Nanobody substitutions against a DUF6566 domain-containing protein

The surface this nanobody covers on its target, a DUF6566 domain-containing protein from Pseudomonadota, is one face of a helix together with the strand and loop that precede it. The helix carries charged residues and histidines along its first turns and becomes rich in alanine toward its far end. All structures and binding effects described here are computed, so however plausible they seem, they are predictions and not measurements.

Target sequence: MASSLQVGKYLISPIIRTLGPDRWSAAVSIRSGRGSMTHDRVMRLQPVFGNRDDAARHATEHGLAWIDAAGAAPMPSLATP

Starting nanobody: QVQLVESGGGLVRTGGSLRLSCAASGSVNSNYLFKWYRQAPGLQREWIATIYSKRKPVYASSVEGRFTGSRENEETVYLYLNNLEPEDTAVYYCEVTNLRTMESYWGQGTQVTVSS

Modelled complex:
């Protein structure tokens, strides 16, 4: 299973699903807060990946990039249109 | 509005090398994340590389060690394709995502054909 990564106040969690042989989809959860006061943002990613490890790395790296952009802009809801 | 133009594709023999480029038109800065993808006939589009402004590139396992990505500046990225094999034949696409708005933009692709 793909591992979560703590980055400052954010917890990045890849969400990886098989779609069949050699076909994997990815999403990434970015959670902040503690206990019952958590905020969770889930971003669906494209395209489909050929293996689970690539899907997980892509999801984690996308989450890291999002956090980098959020750090440059202080608003936690940056990814919401 | 961002437009992307990929270039550098072509016909090359097995073992050969190519340099692909992706140039963005419009206001693209460090909040934009570049990615490379490819799509072979009859297959789904496959992620190959992510090119960051502040971090080392990350590669799909199928191309790691053979392909190298770089960011020339905020508006231009390259993908160096080395030791090409017929299985690398595909249309190669560049994608950029504005990480503040989550809007994504895609180029029309550049064809890479590797002959035996």
């Amino acid at each position: 299973m793909a591992s979560s990564l703590q980055v400052g106040k954010y917890l990045i969690s890849p969400i990886i699903r098989t779609l069949g042989p050699d076909r994997w989809s990815a999403a990434v959860s970015i959670r902040s807060g503690r206990g019952s006061m958590t905020h969770d943002r889930v971003m669906r990613l494209q395209p489909v990946f050929g293996n689970r490890d690539d899907a997980a790395r892509h999801a984690t790296e996308h989450g890291l990039a999002w956090i980098d952009a959020a750090g440059a802009a202080p608003m936690p809801s940056l990814a919401t249109p | 509005q961002v437009q992307l133009v990929e270039s550098g594709g072509g016909l090359v023999r097995t073992g050969g090398s190519l340099r692909l480029s992706c140039a963005a038109s419009g206001s693209v800065n460090s909040n934009y994340l570049f990615k490379w993808y490819r799509q072979a006939p009859g297959l789904q589009r496959e992620w190959i590389a992510t090119i960051y402004s502040k971090r080392k590139p990350v590669y799909a396992s199928s191309v790691e060690g053979r392909f190298t990505g770089s960011r020339e500046n905020e508006e231009t990225v390259y993908l160096y394709l080395n030791n090409l094999e017929p299985e690398d034949t595909a249309v190669y696409y560049c994608e950029v995502t504005n990480l503040r708005t989550m809007e994504s933009y895609w180029g029309q692709g550049t064809q890479v054909t590797v002959s035996s």

Numbering is sequential along each chain and follows no antibody scheme. In the starting model, the binder's framework residue Trp47 lies against target Phe49, Asp54 and His58. CDR2 runs along the helix, where binder Arg55 forms a salt bridge with target Asp68, and CDR3 reaches target Met43, Ala65 and Ala69. Each step is made on the running best and compared with it.

1. The Met102Val variant is predicted to keep the affinity of the starting design. In CDR3, the methionine rests against target Met43, whereas the shorter valine only grazes target Arg41. The contact between the methionines appears to contribute little at this stage, and the substitution is not carried forward.

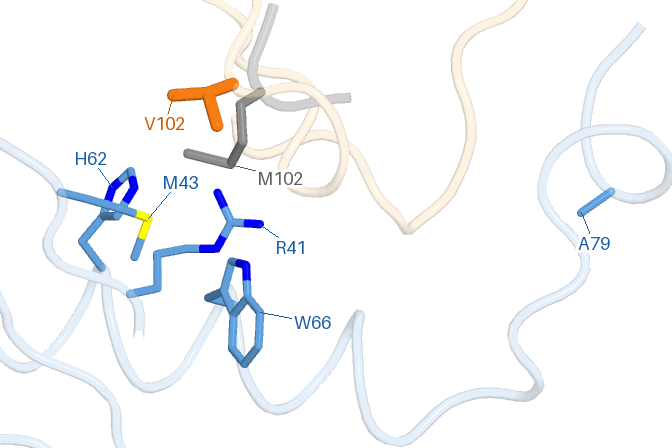
Met102Val, with the old side chain in gray, the new one in orange, and target residues including Arg41 and Met43 in blue. Throughout, dashed lines are the polar contacts of just the one model drawn; a bond that most other predictions lack is treated as absent in the text.

2. In the model, Met102Ile leaves the binder's affinity about unchanged. Isoleucine is a carbon larger than valine, but makes only glancing contact with target Arg41 and Met43. Neither branched side chain reproduces the methionine's packing or seems to pay for losing it, and Met102 stays.

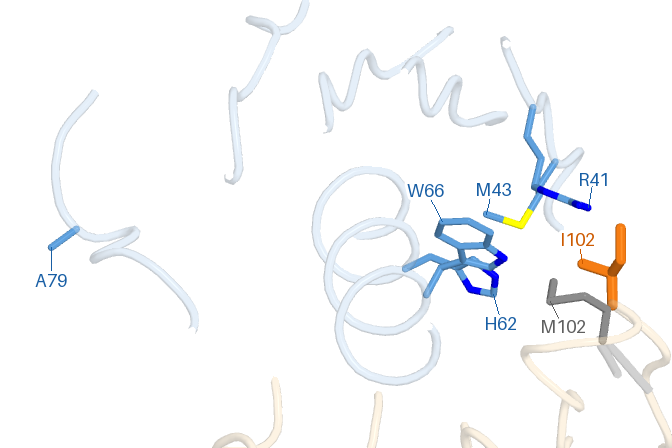
Met102Ile, shown with target Arg41, Met43, His62 and Trp66.

3. With Asn31Arg in place, the binder is expected to bind the target as before. This CDR1 asparagine just brushes target Ala69, and the arginine finds no lasting partner. The position seems to lie at the rim of the site, and the asparagine is retained.

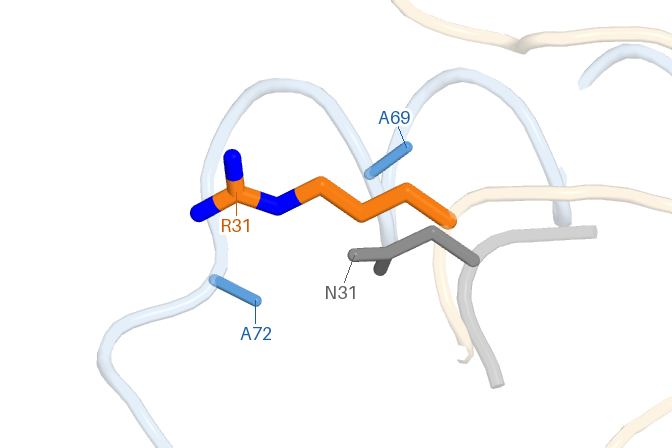
Asn31Arg, shown with target Ala69 and Ala72.

4. The Tyr59Gln variant is computed to match the affinity of the running best. This CDR2 residue hydrogen bonds to target Arg57 through its backbone, and glutamine does the same. A main-chain bond does not need the aromatic ring, which may explain the tolerance. The starting design remains the running best.

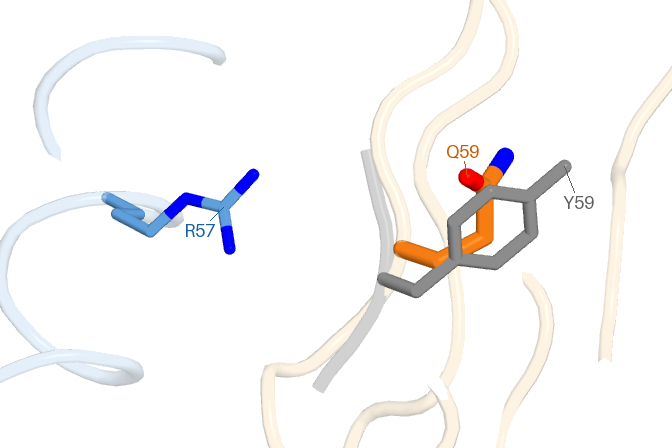
Tyr59Gln, shown with target Arg57.

5. Arg100Phe raises the binder's predicted affinity. The CDR3 arginine only skims target Ala69, Ala72 and Ala73, while phenylalanine settles against target Trp66, Ala69 and Ala70. That nonpolar patch probably suits an aromatic ring better than a charged group that is costly to remove from water. Elsewhere, binder Met102 gains contact with target His62, and binder Leu99 leaves target Ala69. The hydrogen bonds from binder Tyr37 to the target's Gln46 backbone and from binder Tyr52 to the target's Glu61 side chain are also lost. The variant becomes the running best.

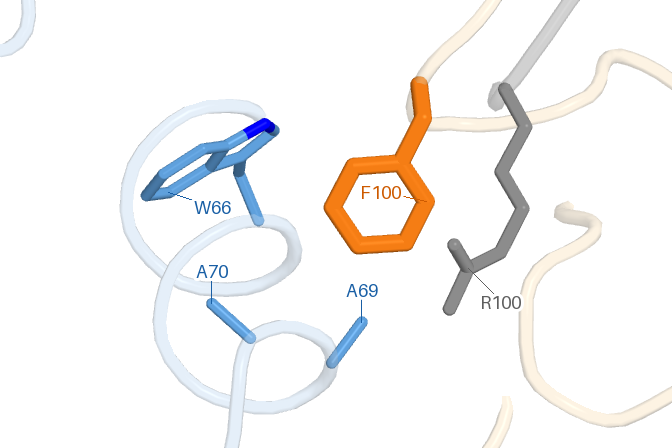
Arg100Phe, with the old binder laid onto the new pose beside target Trp66, Ala69 and Ala70.

6. Once Tyr59Trp is introduced, the modelled binder holds the target about as tightly as before. Tryptophan keeps the backbone hydrogen bond to target Arg57, and its larger ring picks up nothing new. The substitution is set aside.

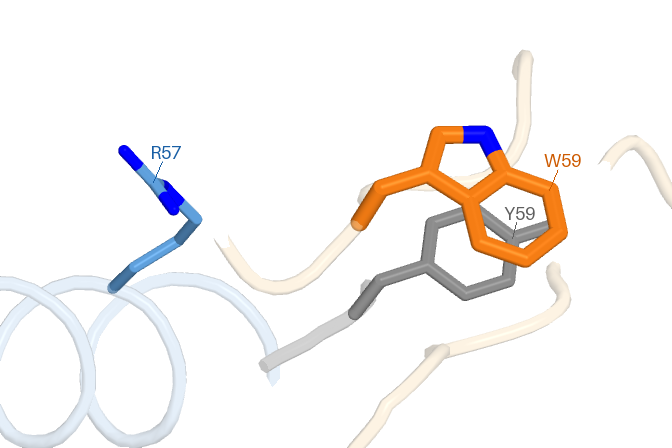
Tyr59Trp, shown with target Arg57.

7. The Thr50Asp/Arg55Lys variant is predicted to lose affinity for the target. Both positions are in CDR2, and aspartate preserves the threonine's hydrogen bond to target His58. In the running best, binder Arg55 forms salt bridges with target Glu61 and Asp68 and lies across Leu64 and Ala65, but lysine keeps only the bridge to Glu61. Losing the broad guanidinium group is a likely cause, although a new negative charge near target Glu61 could also hurt. Neither substitution is tested alone, and both are dropped.

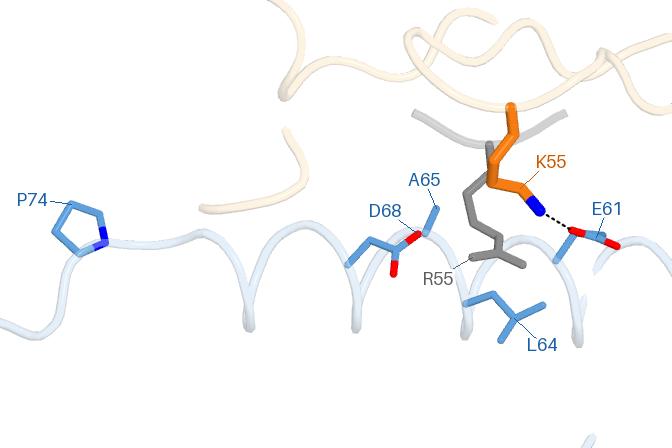
Arg55Lys, shown with target Glu61, Leu64, Ala65 and Asp68.

8. Lys54Ser/Phe100Ile lowers the computed affinity. In CDR2, Lys54 has no stable contact, and serine only brushes target Asp68. At binder position 100, isoleucine holds on to target Ala69 but gives up Trp66 and Ala70. Binder Met102 also loses target His62, while binder Gln44 and Leu99 gain contact with target Val48 and Ala69, respectively. The contacts point toward the missing ring, though this step cannot separate the substitutions. Neither is kept.

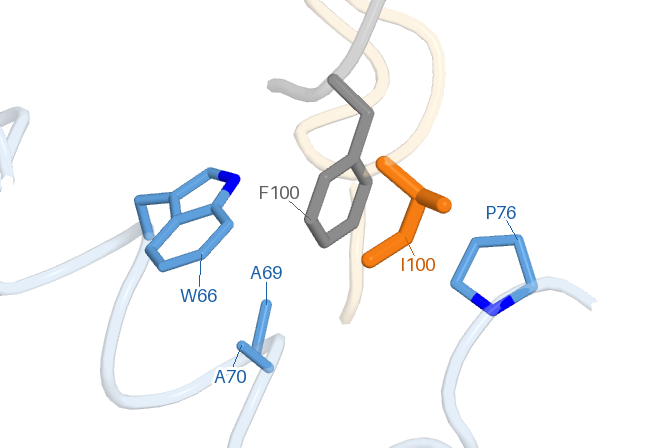
Phe100Ile, shown with target Trp66, Ala69 and Ala70.

9. With Asn31Lys, the binder is expected to bind much as it already does. Like arginine earlier, lysine gives up the asparagine's faint contact with target Ala69 and gains no steady replacement. A positive charge appears to have nothing to pair with here, so Asn31 stays.

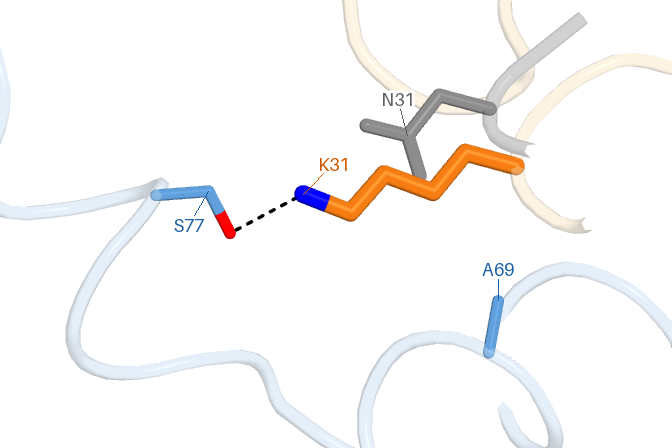
Asn31Lys, shown with target Ala69 and Ser77.

10. The Phe100Leu variant loses affinity in the prediction. Leucine, like isoleucine, reaches target Ala69 but not Trp66 or Ala70. Binder Leu99 regains target Ala69, while binder Tyr37 and Met102 come away from target Pro47 and His62, respectively. Because this substitution is made alone, it suggests that hydrophobicity is not enough and that the patch favors the breadth of a ring. Phe100 is retained.

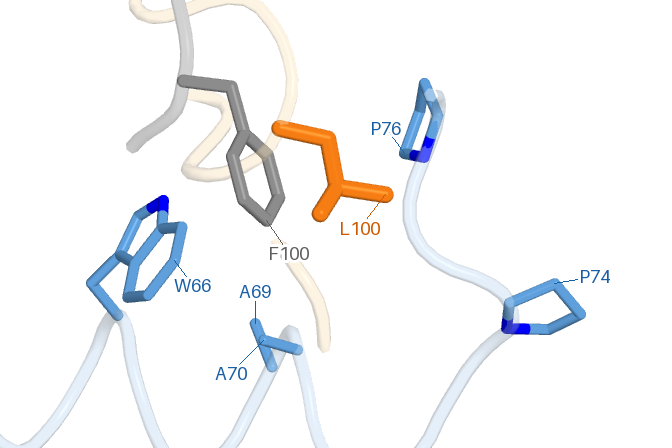
Phe100Leu, shown with target Trp66, Ala69 and Ala70.

11. Once Tyr59Arg is introduced, the binder is predicted to bind the target more tightly. Arginine makes the same backbone hydrogen bond to target Arg57 as tyrosine, glutamine and tryptophan do. The only new contact is elsewhere, with binder Thr50 pressing against target His58, so the contacts do not clearly explain the gain. Arg59 joins Phe100 in the running best.

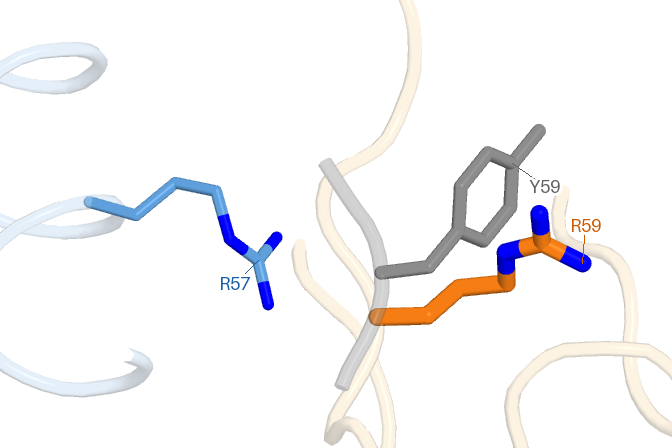
Tyr59Arg, shown with target Arg57.

12. Phe100Lys sharply lowers the modelled affinity. Lysine abandons target Trp66, Ala69 and Ala70 and merely grazes Ala73. Binder Leu99 recovers target Ala69, but binder Lys35, Thr50 and Tyr52 lose their packing against target Pro47, His58 and His62, respectively. As with the original arginine, a flexible, charged side chain seems a poor match for the nonpolar patch. The substitution is discarded.

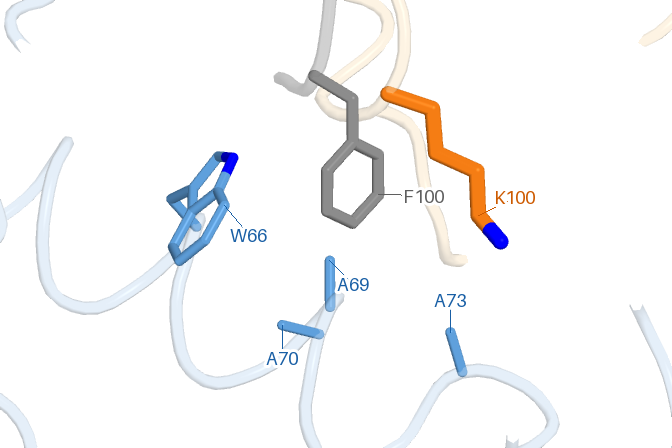
Phe100Lys, shown with target Trp66, Ala69, Ala70 and Ala73.

13. The Leu33Ile/Tyr52Phe variant is predicted to gain affinity for the target. In CDR1, Leu33 by now makes only slight contact with target His62, as does isoleucine. In CDR2, phenylalanine keeps the tyrosine's seat on target Glu61, His62 and Ala65 but has no hydroxyl to bond with the His62 backbone. That hydrogen bond appears dispensable. Shedding a partly buried polar group may help, or isoleucine may support the neighboring binder residues better, but no new contact accounts for the result and neither substitution can be credited alone. Both enter the running best.

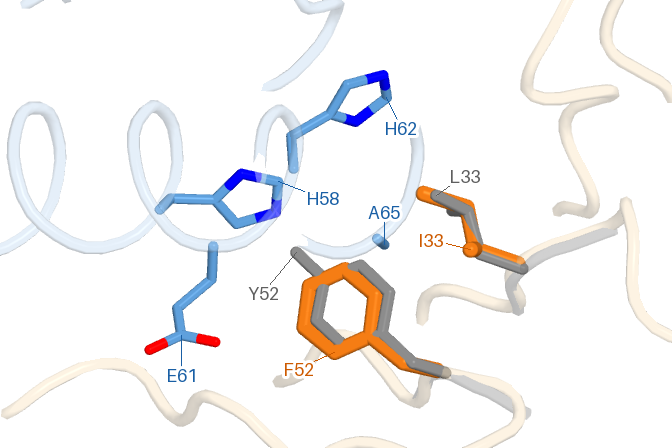
Leu33Ile/Tyr52Phe, shown with target His58, Glu61, His62 and Ala65.

14. With Thr50Arg in place, the binder is expected to bind the target far more loosely. Threonine both hydrogen bonds to target His58 and sits against it. Arginine contacts target His58 and Glu61, but without the hydrogen bond or any salt bridge. Binder Phe52 loses target Glu61 and His62, and binder Lys35 shifts from target Pro47 to His58. The long side chain probably crowds the middle of the interface and displaces its neighbors. Thr50 stays.

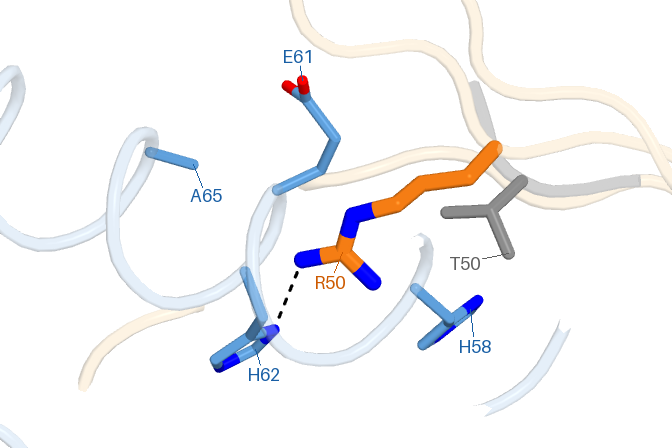
Thr50Arg, shown with target His58, Glu61, His62 and Ala65.

15. The Ser104His variant is computed to keep the affinity of the running best. The CDR3 serine hydrogen bonds to Gln46 in the target's loop, and histidine leans against that residue instead. The exchange seems roughly even, and the serine is kept.

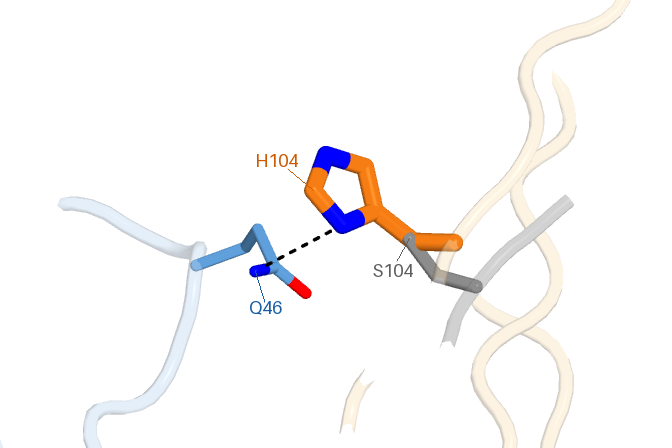
Ser104His, shown with target Gln46.

16. Val58Leu leaves the predicted affinity essentially unchanged. In CDR2, leucine keeps the valine's contacts with target Arg57 and Glu61 and extends to His58, while binder Phe52 loses target His62. The gain and the loss may cancel, and Val58 remains.

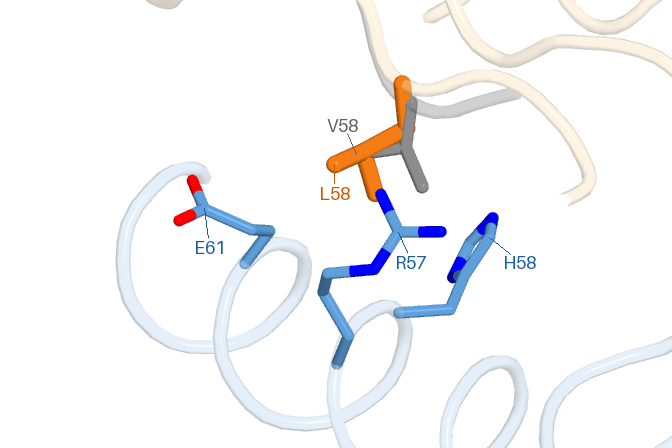
Val58Leu, shown with target Arg57, His58 and Glu61.

The best design overall is the one from step 13, carrying Leu33Ile/Tyr52Phe/Tyr59Arg/Arg100Phe. It is predicted to bind far better than the starting nanobody, and its interface is modelled with confidence.

Final nanobody: QVQLVESGGGLVRTGGSLRLSCAASGSVNSNYIFKWYRQAPGLQREWIATIFSKRKPVRASSVEGRFTGSRENEETVYLYLNNLEPEDTAVYYCEVTNLFTMESYWGQGTQVTVSS

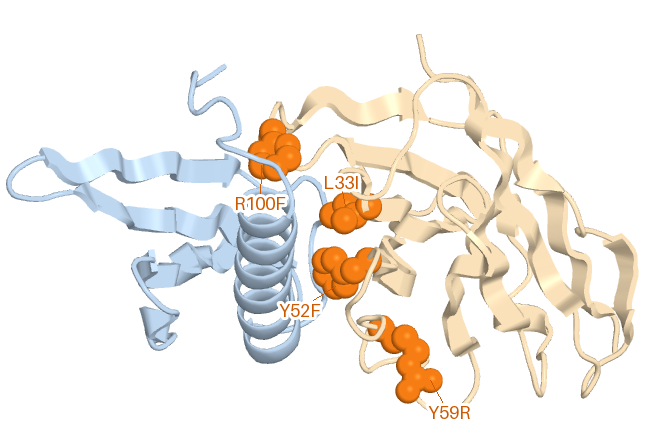
The final complex, with the target in pale blue, the binder in pale orange, and the side chains that differ from the start as orange spheres.

The predictions favor a binder that covers the nonpolar end of the helix while keeping polar partners along the rest of it. The clearest preference is for phenylalanine at binder position 100, over target Trp66, Ala69 and Ala70, with binder Leu99 alongside. In mid-helix, the favored arrangement has a small hydrogen-bonding residue, binder Thr50, at target His58, an aromatic ring at binder position 52, and binder Arg55 spanning target Glu61 and Asp68. Binder Phe52 is favored in combination with Ile33, and Arg59 is favored for reasons the contacts leave open.

The binder's framework supplies much of the remaining interface, though these positions are untested: Trp47 covers target Pro47, Phe49, Asp54 and His58, Lys35 and Tyr37 meet target Pro47, and Ser61 hydrogen bonds to target Asn51 and Asp54. The substitutions tried at binder positions 31, 58, 102 and 104 make little predicted difference. The models argue against charged or smaller aliphatic side chains at binder position 100, a bulky arginine at position 50, and the pairing of Asp50 with Lys55.